User: The site on the probable chemoreceptor glutamine deamidase CheD combines an exposed strand with a helix bearing both greasy and charged side chains. How can a 65-residue minibinder satisfy backbone polar groups, cover nonpolar surface and accommodate those charges at once?

The target sequence is: MAQNKREIFLHPGEYFFSSGGERIGTLLGSCIAICLWHPILHIGGMCHFVLPSQHKKSMTGLNGRYADEAMAMFVTSVAKHNTELKQYRASIYGGANVVASLVKEDEDTIGERNAAAAMELLMAKRVSIGIVDVGESWPRRIAFDVASGEVTVNAQK

The starting binder is: MEEIIFNSDKAFELWVKQLRKHVKKLDIFPSGEKKTYIAYALSLDGTSEKEYLIIVAGNNIKVKQ

Predicted complex (target, then binder):
């Protein structure tokens, strides 16, 4: 008997929060995915952000391309499910430096800045972090099985 | 009870850099055991201290609190 698991793919800036029936995938270069998982309820979501923030933006709605706004989307989803962020376990993926020839030796790469932004936001919100799989020079394809909490990572070397 | 797994030294170093912004002082010392370190993080108000056990396992670094 086949399982009818929905497959969701996130492009840059997209966000999805699952009630447990979905598998959420994405492809990451310098961008970051944060996976958030509730270990008791087996619900959770994924964001795919591109840059840390757009600074000084007014309240015109959330844009998931920015880390701080993607985190706000998590806050909304967590509240909608009558849960709290501290009940979840986060994991962080991506932040690669695929175009190494464009990076000065003394500067953080875009990927490093994005990874740092994810860590900072999770620390500020006191969210437990489980896995930090970031950096390197190759893209990652990931899949988050929300029911099990498992994230598979396939490096695209 | 909580464990963080980093895929590389560099990922761990980024985490340490961010942690330093959230604590008053962070000291990391060898534990006396091979590839094992202890970190002491003093809270921003100076009143409490957290201890982290750091284990280097191949290319991964595990941090336990």
């Amino acid at each position: 008997m086949a399982q009818n698991k929905r497959e969701i793919f996130l492009h840059p800036g997209e966000y999805f929060f699952s009630s447990g029936g979905e598998r959420i995938g994405t492809l990451l270069g310098s961008c970051i995915a944060i996976c958030l998982w509730h270990p008791i309820l087996h619900i959770g979501g994924m964001c795919h952000f591109v840059l840390p923030s757009q600074h000084k933006k007014s309240m015109t709605g959330l844009n998931g391309r920015y880390a701080d706004e993607a985190m706000a989307m998590f806050v909304t989803s967590v509240a909608k499910h009558n849960t709290e962020l501290k009940q979840y376990r986060a994991s962080i993926y991506g932040g690669a430096n695929v175009v190494a020839s464009l990076v000065k030796e003394d500067e953080d790469t875009i990927g490093e800045r994005n990874a740092a932004a994810a860590m900072e936001l999770l620390m500020a919100k006191r969210v437990s972090i489980g896995i930090v799989d970031v950096g390197e020079s190759w893209p990652r394809r990931i899949a988050f099985d929300v029911a099990s909490g498992e994230v598979t990572v396939n490096a695209q070397k | 009870m909580e464990e963080i797994i980093f895929n590389s030294d560099k990922a761990f170093e980024l985490w340490v850099k961010q942690l330093r912004k959230h604590v008053k002082k962070l000291d990391i010392f060898p534990s006396g055991e091979k590839k094992t370190y202890i970190a002491y993080a003093l809270s921003l108000d100076g009143t409490s201290e957290k201890e982290y056990l750091i284990i280097v396992a191949g290319n991964n670094i595990k941090v336990k609190q």

Reply: We can examine that through substitutions in the binder, comparing each variant with the baseline, the best design so far. All structures and outcomes here are computed, with no assay behind them.

User: Binder loop residue N7 pairs its backbone with target V132, rests on D133 and hydrogen-bonds to the V134 backbone. How does N to M at position 7 look for binding?

Reply: Promising: predicted binding improves, and this becomes the baseline. M7 keeps the V132 and D133 contacts but gives up the V134 bond, while binder L14 leaves target E112. Nonpolar packing may be worth more here than the hydrogen bond.

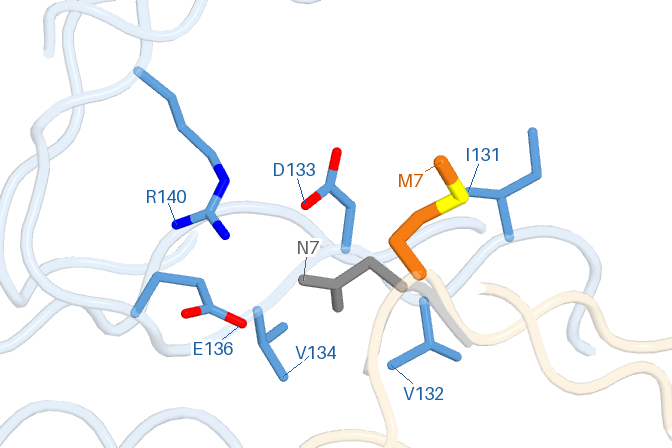
N to M at position 7, with the old side chain gray, the new one orange, and target residues including V132, D133 and V134 blue. In every panel, a dashed line is a polar contact in that particular model; a bond that most other predictions lack is treated as absent in the text.

User: In the binder's first helix, A11 grazes target M119, V132 and V134. Does A to F at position 11 compromise recognition?

Reply: Yes, predicted recognition is badly compromised. F11 reaches target E112, A115, V134 and G135, but binder Q18 loses its packing on A116 and M119. The ring probably props the helices apart.

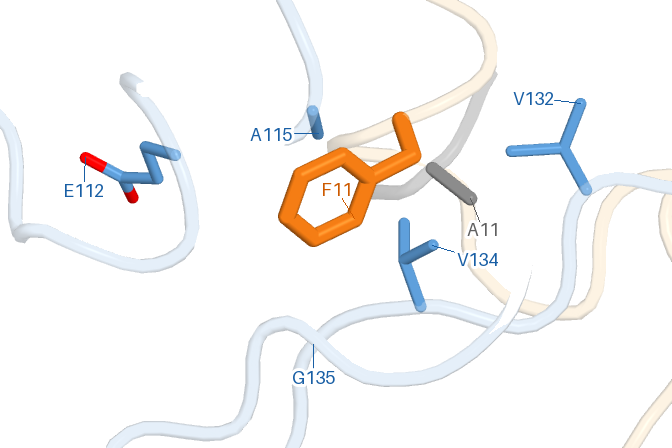
A to F at position 11, with target E112, A115, V132, V134 and G135.

User: Binder I5, in the first strand, pairs with the target backbone at G130 and V132, and M7 contacts V132 and D133. Is the binder worse after I to N at position 5 and M to N at position 7?

Reply: Yes, it is predicted to bind worse. The backbone pairing survives and N7 regains its V134 bond. Undoing the earlier gain may contribute, as may asparagine's weaker preference for strands, but their shares are unknown.

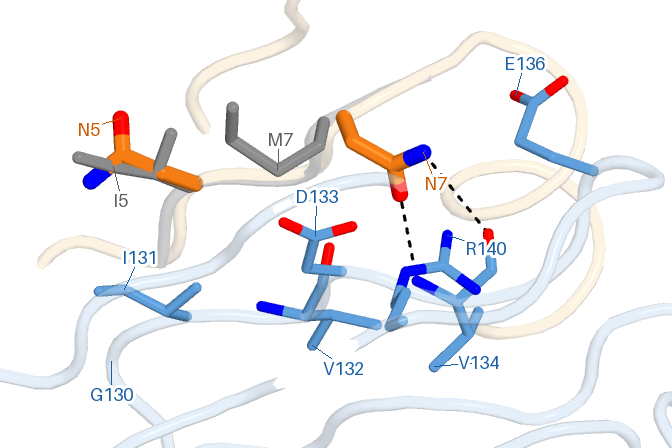
I to N at position 5 and M to N at position 7, with target residues including G130, V132 and V134.

User: Binder strand residue I4 lies against target I129. Would adopting I to A at position 4 improve our hit?

Reply: No, it is a lateral change in predicted binding, so I4 stays. Alanine only brushes target I129 and G130, suggesting that bulk here is dispensable.

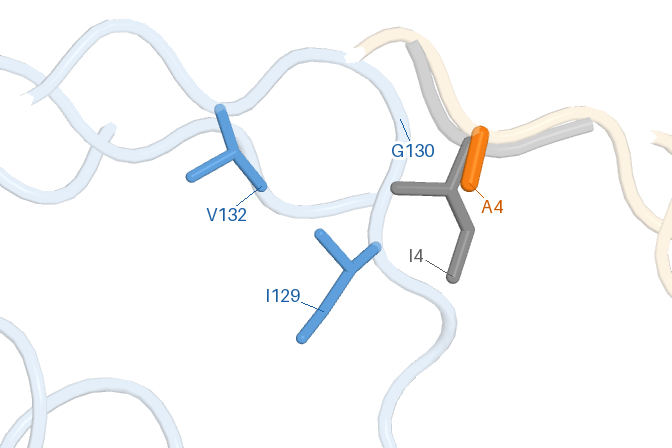
I to A at position 4, with target I129, G130 and V132.

User: Suppose that same contact with target I129 were altered by I to Q at position 4. Would the binder become poorer?

Reply: Yes, a poorer one in the prediction. Q4 makes only glancing contact with target R89, I129 and G130. Since alanine is tolerated, the likely cost is a polar amide beside a nonpolar patch.

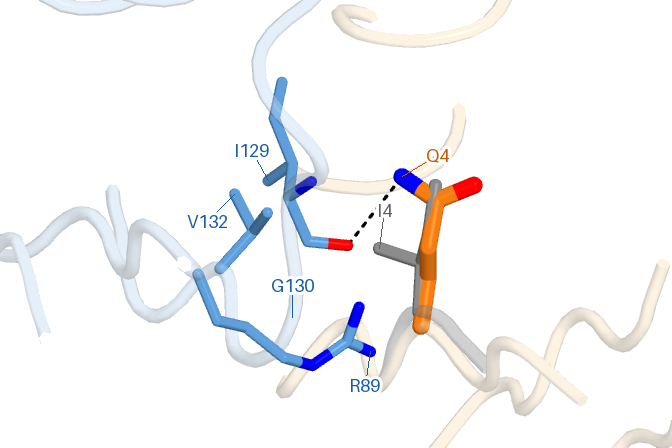
I to Q at position 4, with target R89, I129, G130 and V132.

User: Binder helix residue W15 covers target M119 and M123, while E51, in the third strand, has no lasting target contact. How do W to F at position 15 and E to K at position 51 look?

Reply: Promising: computed binding improves, and both enter the baseline. F15 covers the same methionines, and K51 stays off the interface. The smaller ring may fit better, or the charge reversal may help indirectly; neither can be credited alone.

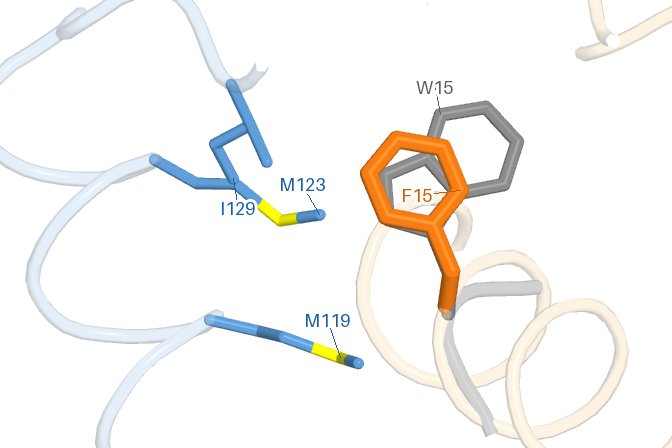
W to F at position 15, with target M119, M123 and I129.

User: Binder F6 sits on target V132, and L14 on A115 and M119. Do F to T at position 6 and L to D at position 14 compromise recognition?

Reply: Yes, severely: the prediction no longer places the binder with any confidence. Stripping nonpolar bulk from both strand and helix while putting a carboxylate near target E112 is plausibly disruptive, though the two effects cannot be separated.

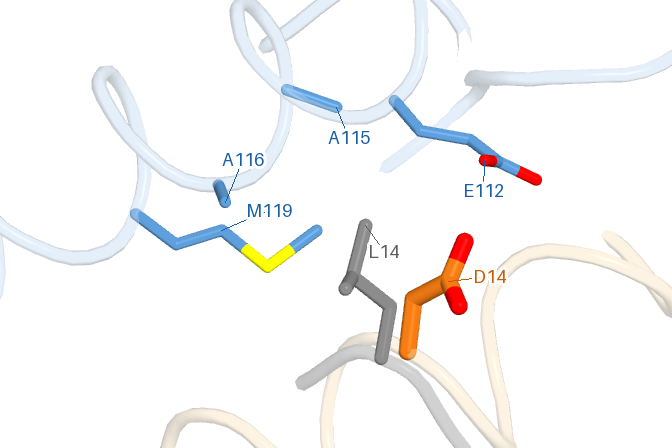
L to D at position 14, with target E112, A115, A116 and M119.

User: Along the binder helix, L14 contacts target A115 and M119, and K17 just reaches D108. Is the binder worse after L to A at position 14 and K to M at position 17?

Reply: Yes, modelled binding is worse. A14 scarcely reaches M119 and M17 has no stable contact, although binder Q18 gains a hydrogen bond to target E120. Lost packing, lost charge attraction or both could be responsible.

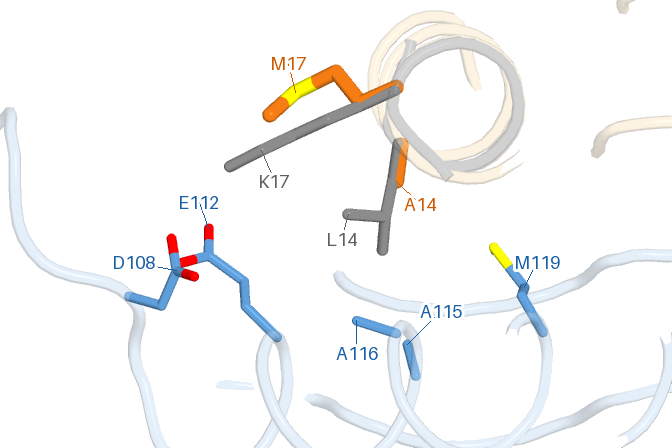
L to A at position 14 and K to M at position 17, with target residues including D108, A115 and M119.

User: Binder I5 pairs with target G130 and V132, and F6 leans on V132. Would adopting I to S at position 5 and F to A at position 6 improve our hit?

Reply: No, it is a major predicted setback. Both positions leave the target, and the binder repositions so that its I61 pairs with V132. These side chains, singly or together, probably hold the first strand in place for pairing.

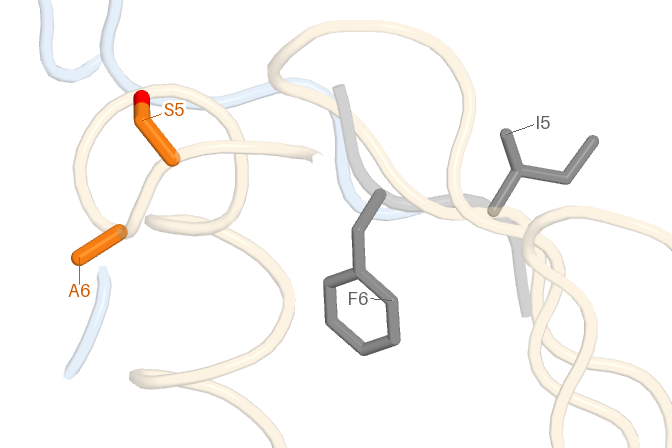
I to S at position 5 and F to A at position 6, with the old binder overlaid on the new pose.

User: Binder helix residue L19 rests on target M123. Suppose L to G at position 19 were present. Would the binder become poorer?

Reply: Yes, much poorer by the prediction. G19 hardly reaches M123, and the pose moves, with binder F6 now pairing with target G130 and V132. Glycine removes packing and probably destabilizes the helix too.

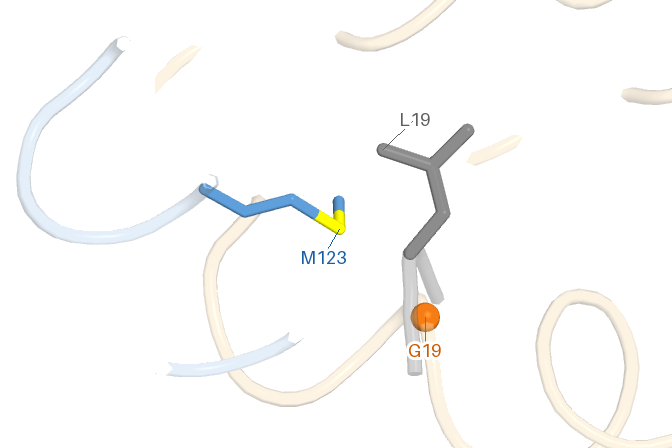
L to G at position 19, with target M123.

User: Binder helix residue E13 makes no persistent target contact. How does E to K at position 13 look?

Reply: Unremarkable, with predicted binding essentially unchanged, so E13 stays. Lysine finds no partner either, which likely explains why the charge matters little.

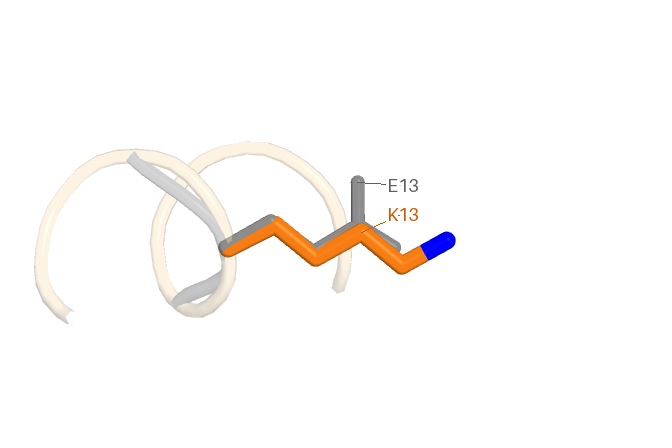
E to K at position 13, with no target residue close enough to show.

User: Binder loop residue I28 also lacks a regular target contact. Does I to P at position 28 compromise recognition?

Reply: No, predicted recognition improves, and P28 joins the baseline. It stays clear of the target, but the pose shifts: binder K17 forms a salt bridge with target D108, Q18 hydrogen-bonds to E120, and L14 leaves A115. Proline may restrict the loop in a way that seats the helix better.

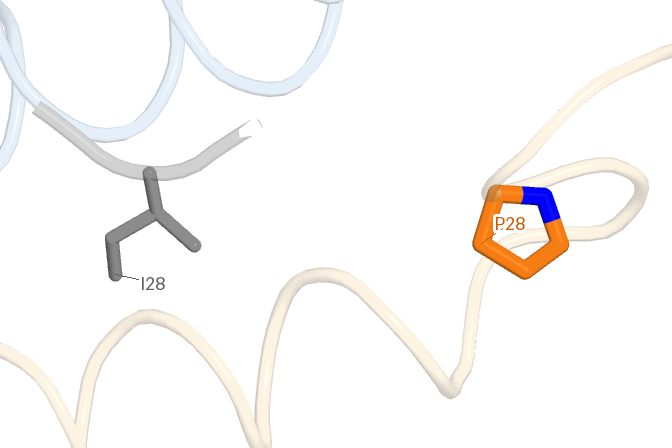
I to P at position 28, with the old binder overlaid on the new pose.

User: At the start of the binder strand, E2 touches target S128. Is the binder worse after E to Q at position 2?

Reply: Yes, it is expected to bind far worse. Q2 keeps S128 and adds a hydrogen bond to the target I129 backbone, while binder Q18 loses E120. Attraction between glutamate and nearby target R89 might matter, but the contacts don't explain so large a drop.

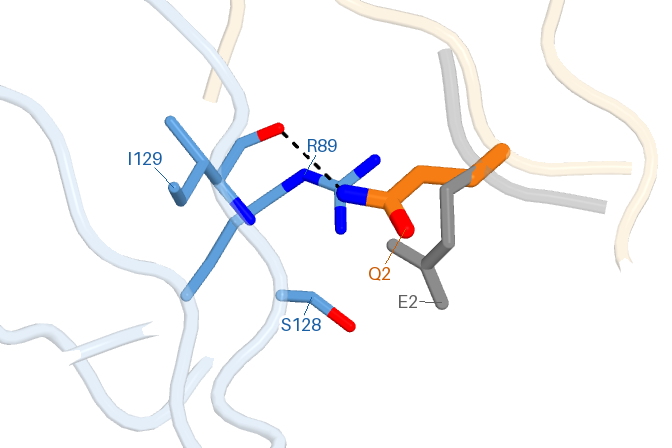
E to Q at position 2, with target R89, S128 and I129.

User: Binder M7 contacts target V132 and D133, and F15 covers M119 and M123. Would adopting M to N at position 7 and F to W at position 15 improve our hit?

Reply: No, it is a large computed setback. N7 adds hydrogen bonds to target V134 and E136, and W15 keeps both methionines, but binder E2 loses S128 and Q18 loses E120. This fits the earlier preference for M7, without isolating the effect of position 15.

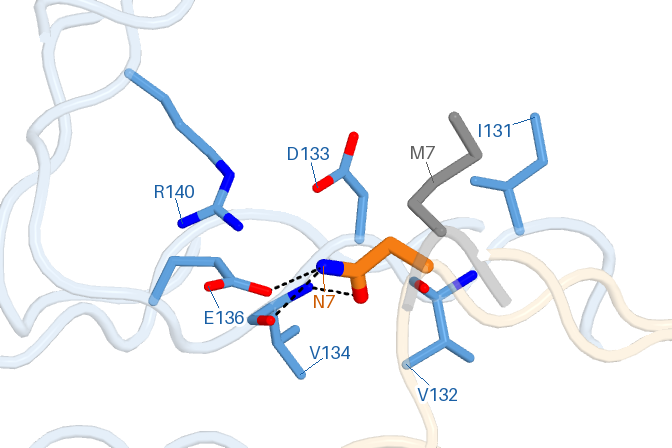
M to N at position 7, with target residues including V132, D133, V134 and E136.

User: Binder loop residue S8 hydrogen-bonds to target E136, which helix residue K10 skims. Suppose S to H at position 8 and K to R at position 10 were present. Would the binder become poorer?

Reply: Yes, predicted binding weakens. H8 keeps the bond and adds packing on E136, while R10 only brushes target E112 and E136. The larger side chains may fit awkwardly, but the contacts show no clear cause.

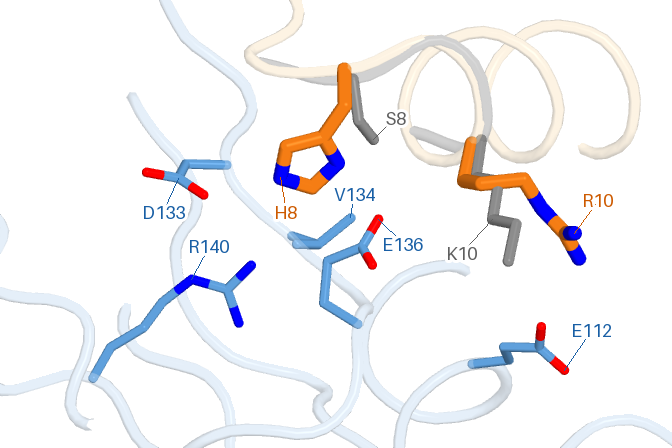
S to H at position 8 and K to R at position 10, with target residues including E112 and E136.

User: Binder I4 lies on target I129, and loop residue E33 forms a salt bridge with target R126. How do I to Q at position 4 and E to Y at position 33 look?

Reply: Very poor; modelled binding deteriorates sharply. Q4 makes only faint contacts, Y33 loses the bridge, and the strand slips, with binder F6 replacing I5 opposite target G130 and V132. Q4 alone is unfavorable in an earlier baseline, and losing the bridge may compound that.

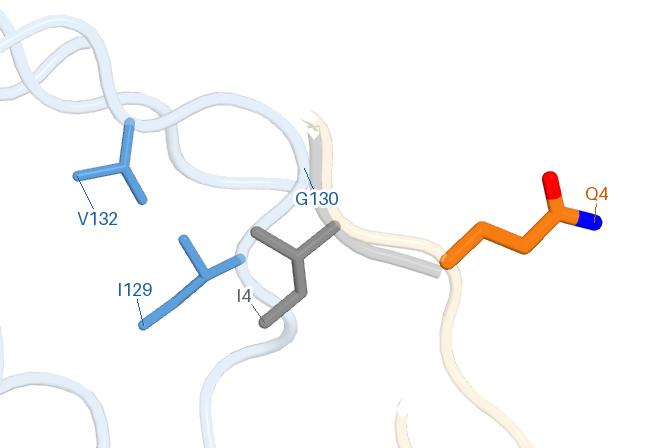
I to Q at position 4, with target I129, G130 and V132.

User: Binder loop residue L26 has no sustained target contact. Does L to Y at position 26 compromise recognition?

Reply: No, predicted recognition is about the same, so L26 stays. Y26 grazes target E120, while the salt bridges from binder K25 to E120 and binder E33 to R126 disappear. These peripheral bridges therefore seem dispensable, at least in this variant.

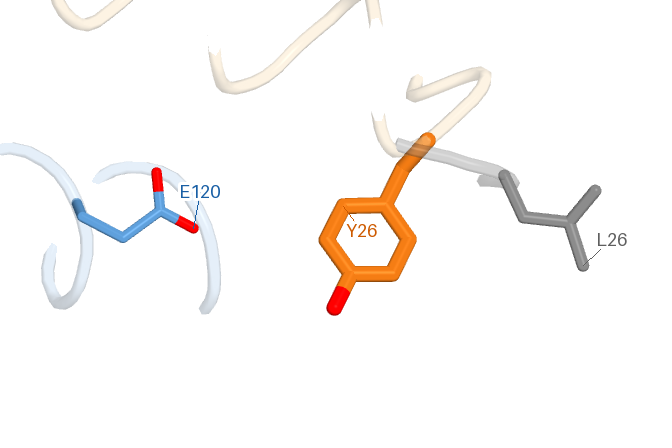
L to Y at position 26, with target E120.

User: Which design comes out best, and what does this target want?

Reply: The best carries N to M at position 7, W to F at position 15, I to P at position 28 and E to K at position 51. It has a confidently modelled interface and is predicted to bind far better than the start.

Its sequence is: MEEIIFMSDKAFELFVKQLRKHVKKLDPFPSGEKKTYIAYALSLDGTSEKKYLIIVAGNNIKVKQ

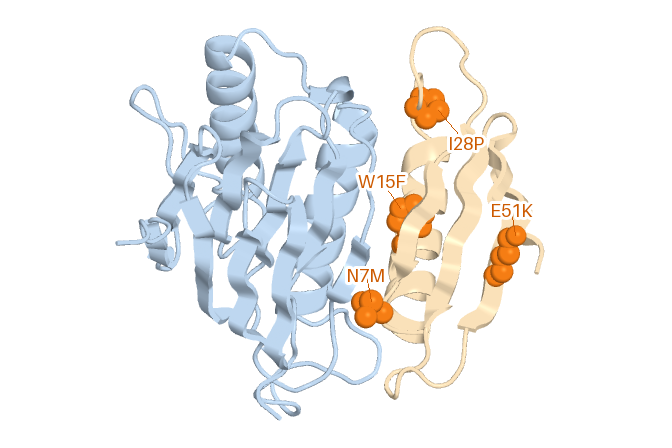
The final complex, with the target pale blue, the binder pale orange and side chains that differ from the start as orange spheres.

The predictions favor a binder strand paired with target G130 and V132, with nonpolar I5, F6 and M7, glutamate at position 2, and isoleucine or alanine at position 4. Alongside it, they favor a helix that covers target M119 and M123 with L14, F15 and L19, keeps position 11 small, and is followed by a loop containing P28. Around that core, binder S8 meets target E136, K17 meets D108, and Q18 and H22 meet E120, though their individual contributions are not established.

The predictions disfavor a bulky ring at position 11, glycine at 19, glutamine at 2 or 4, and trading the nonpolar core for small or polar side chains. They also caution against pursuing extra hydrogen bonds at the expense of nonpolar packing and the strand's alignment.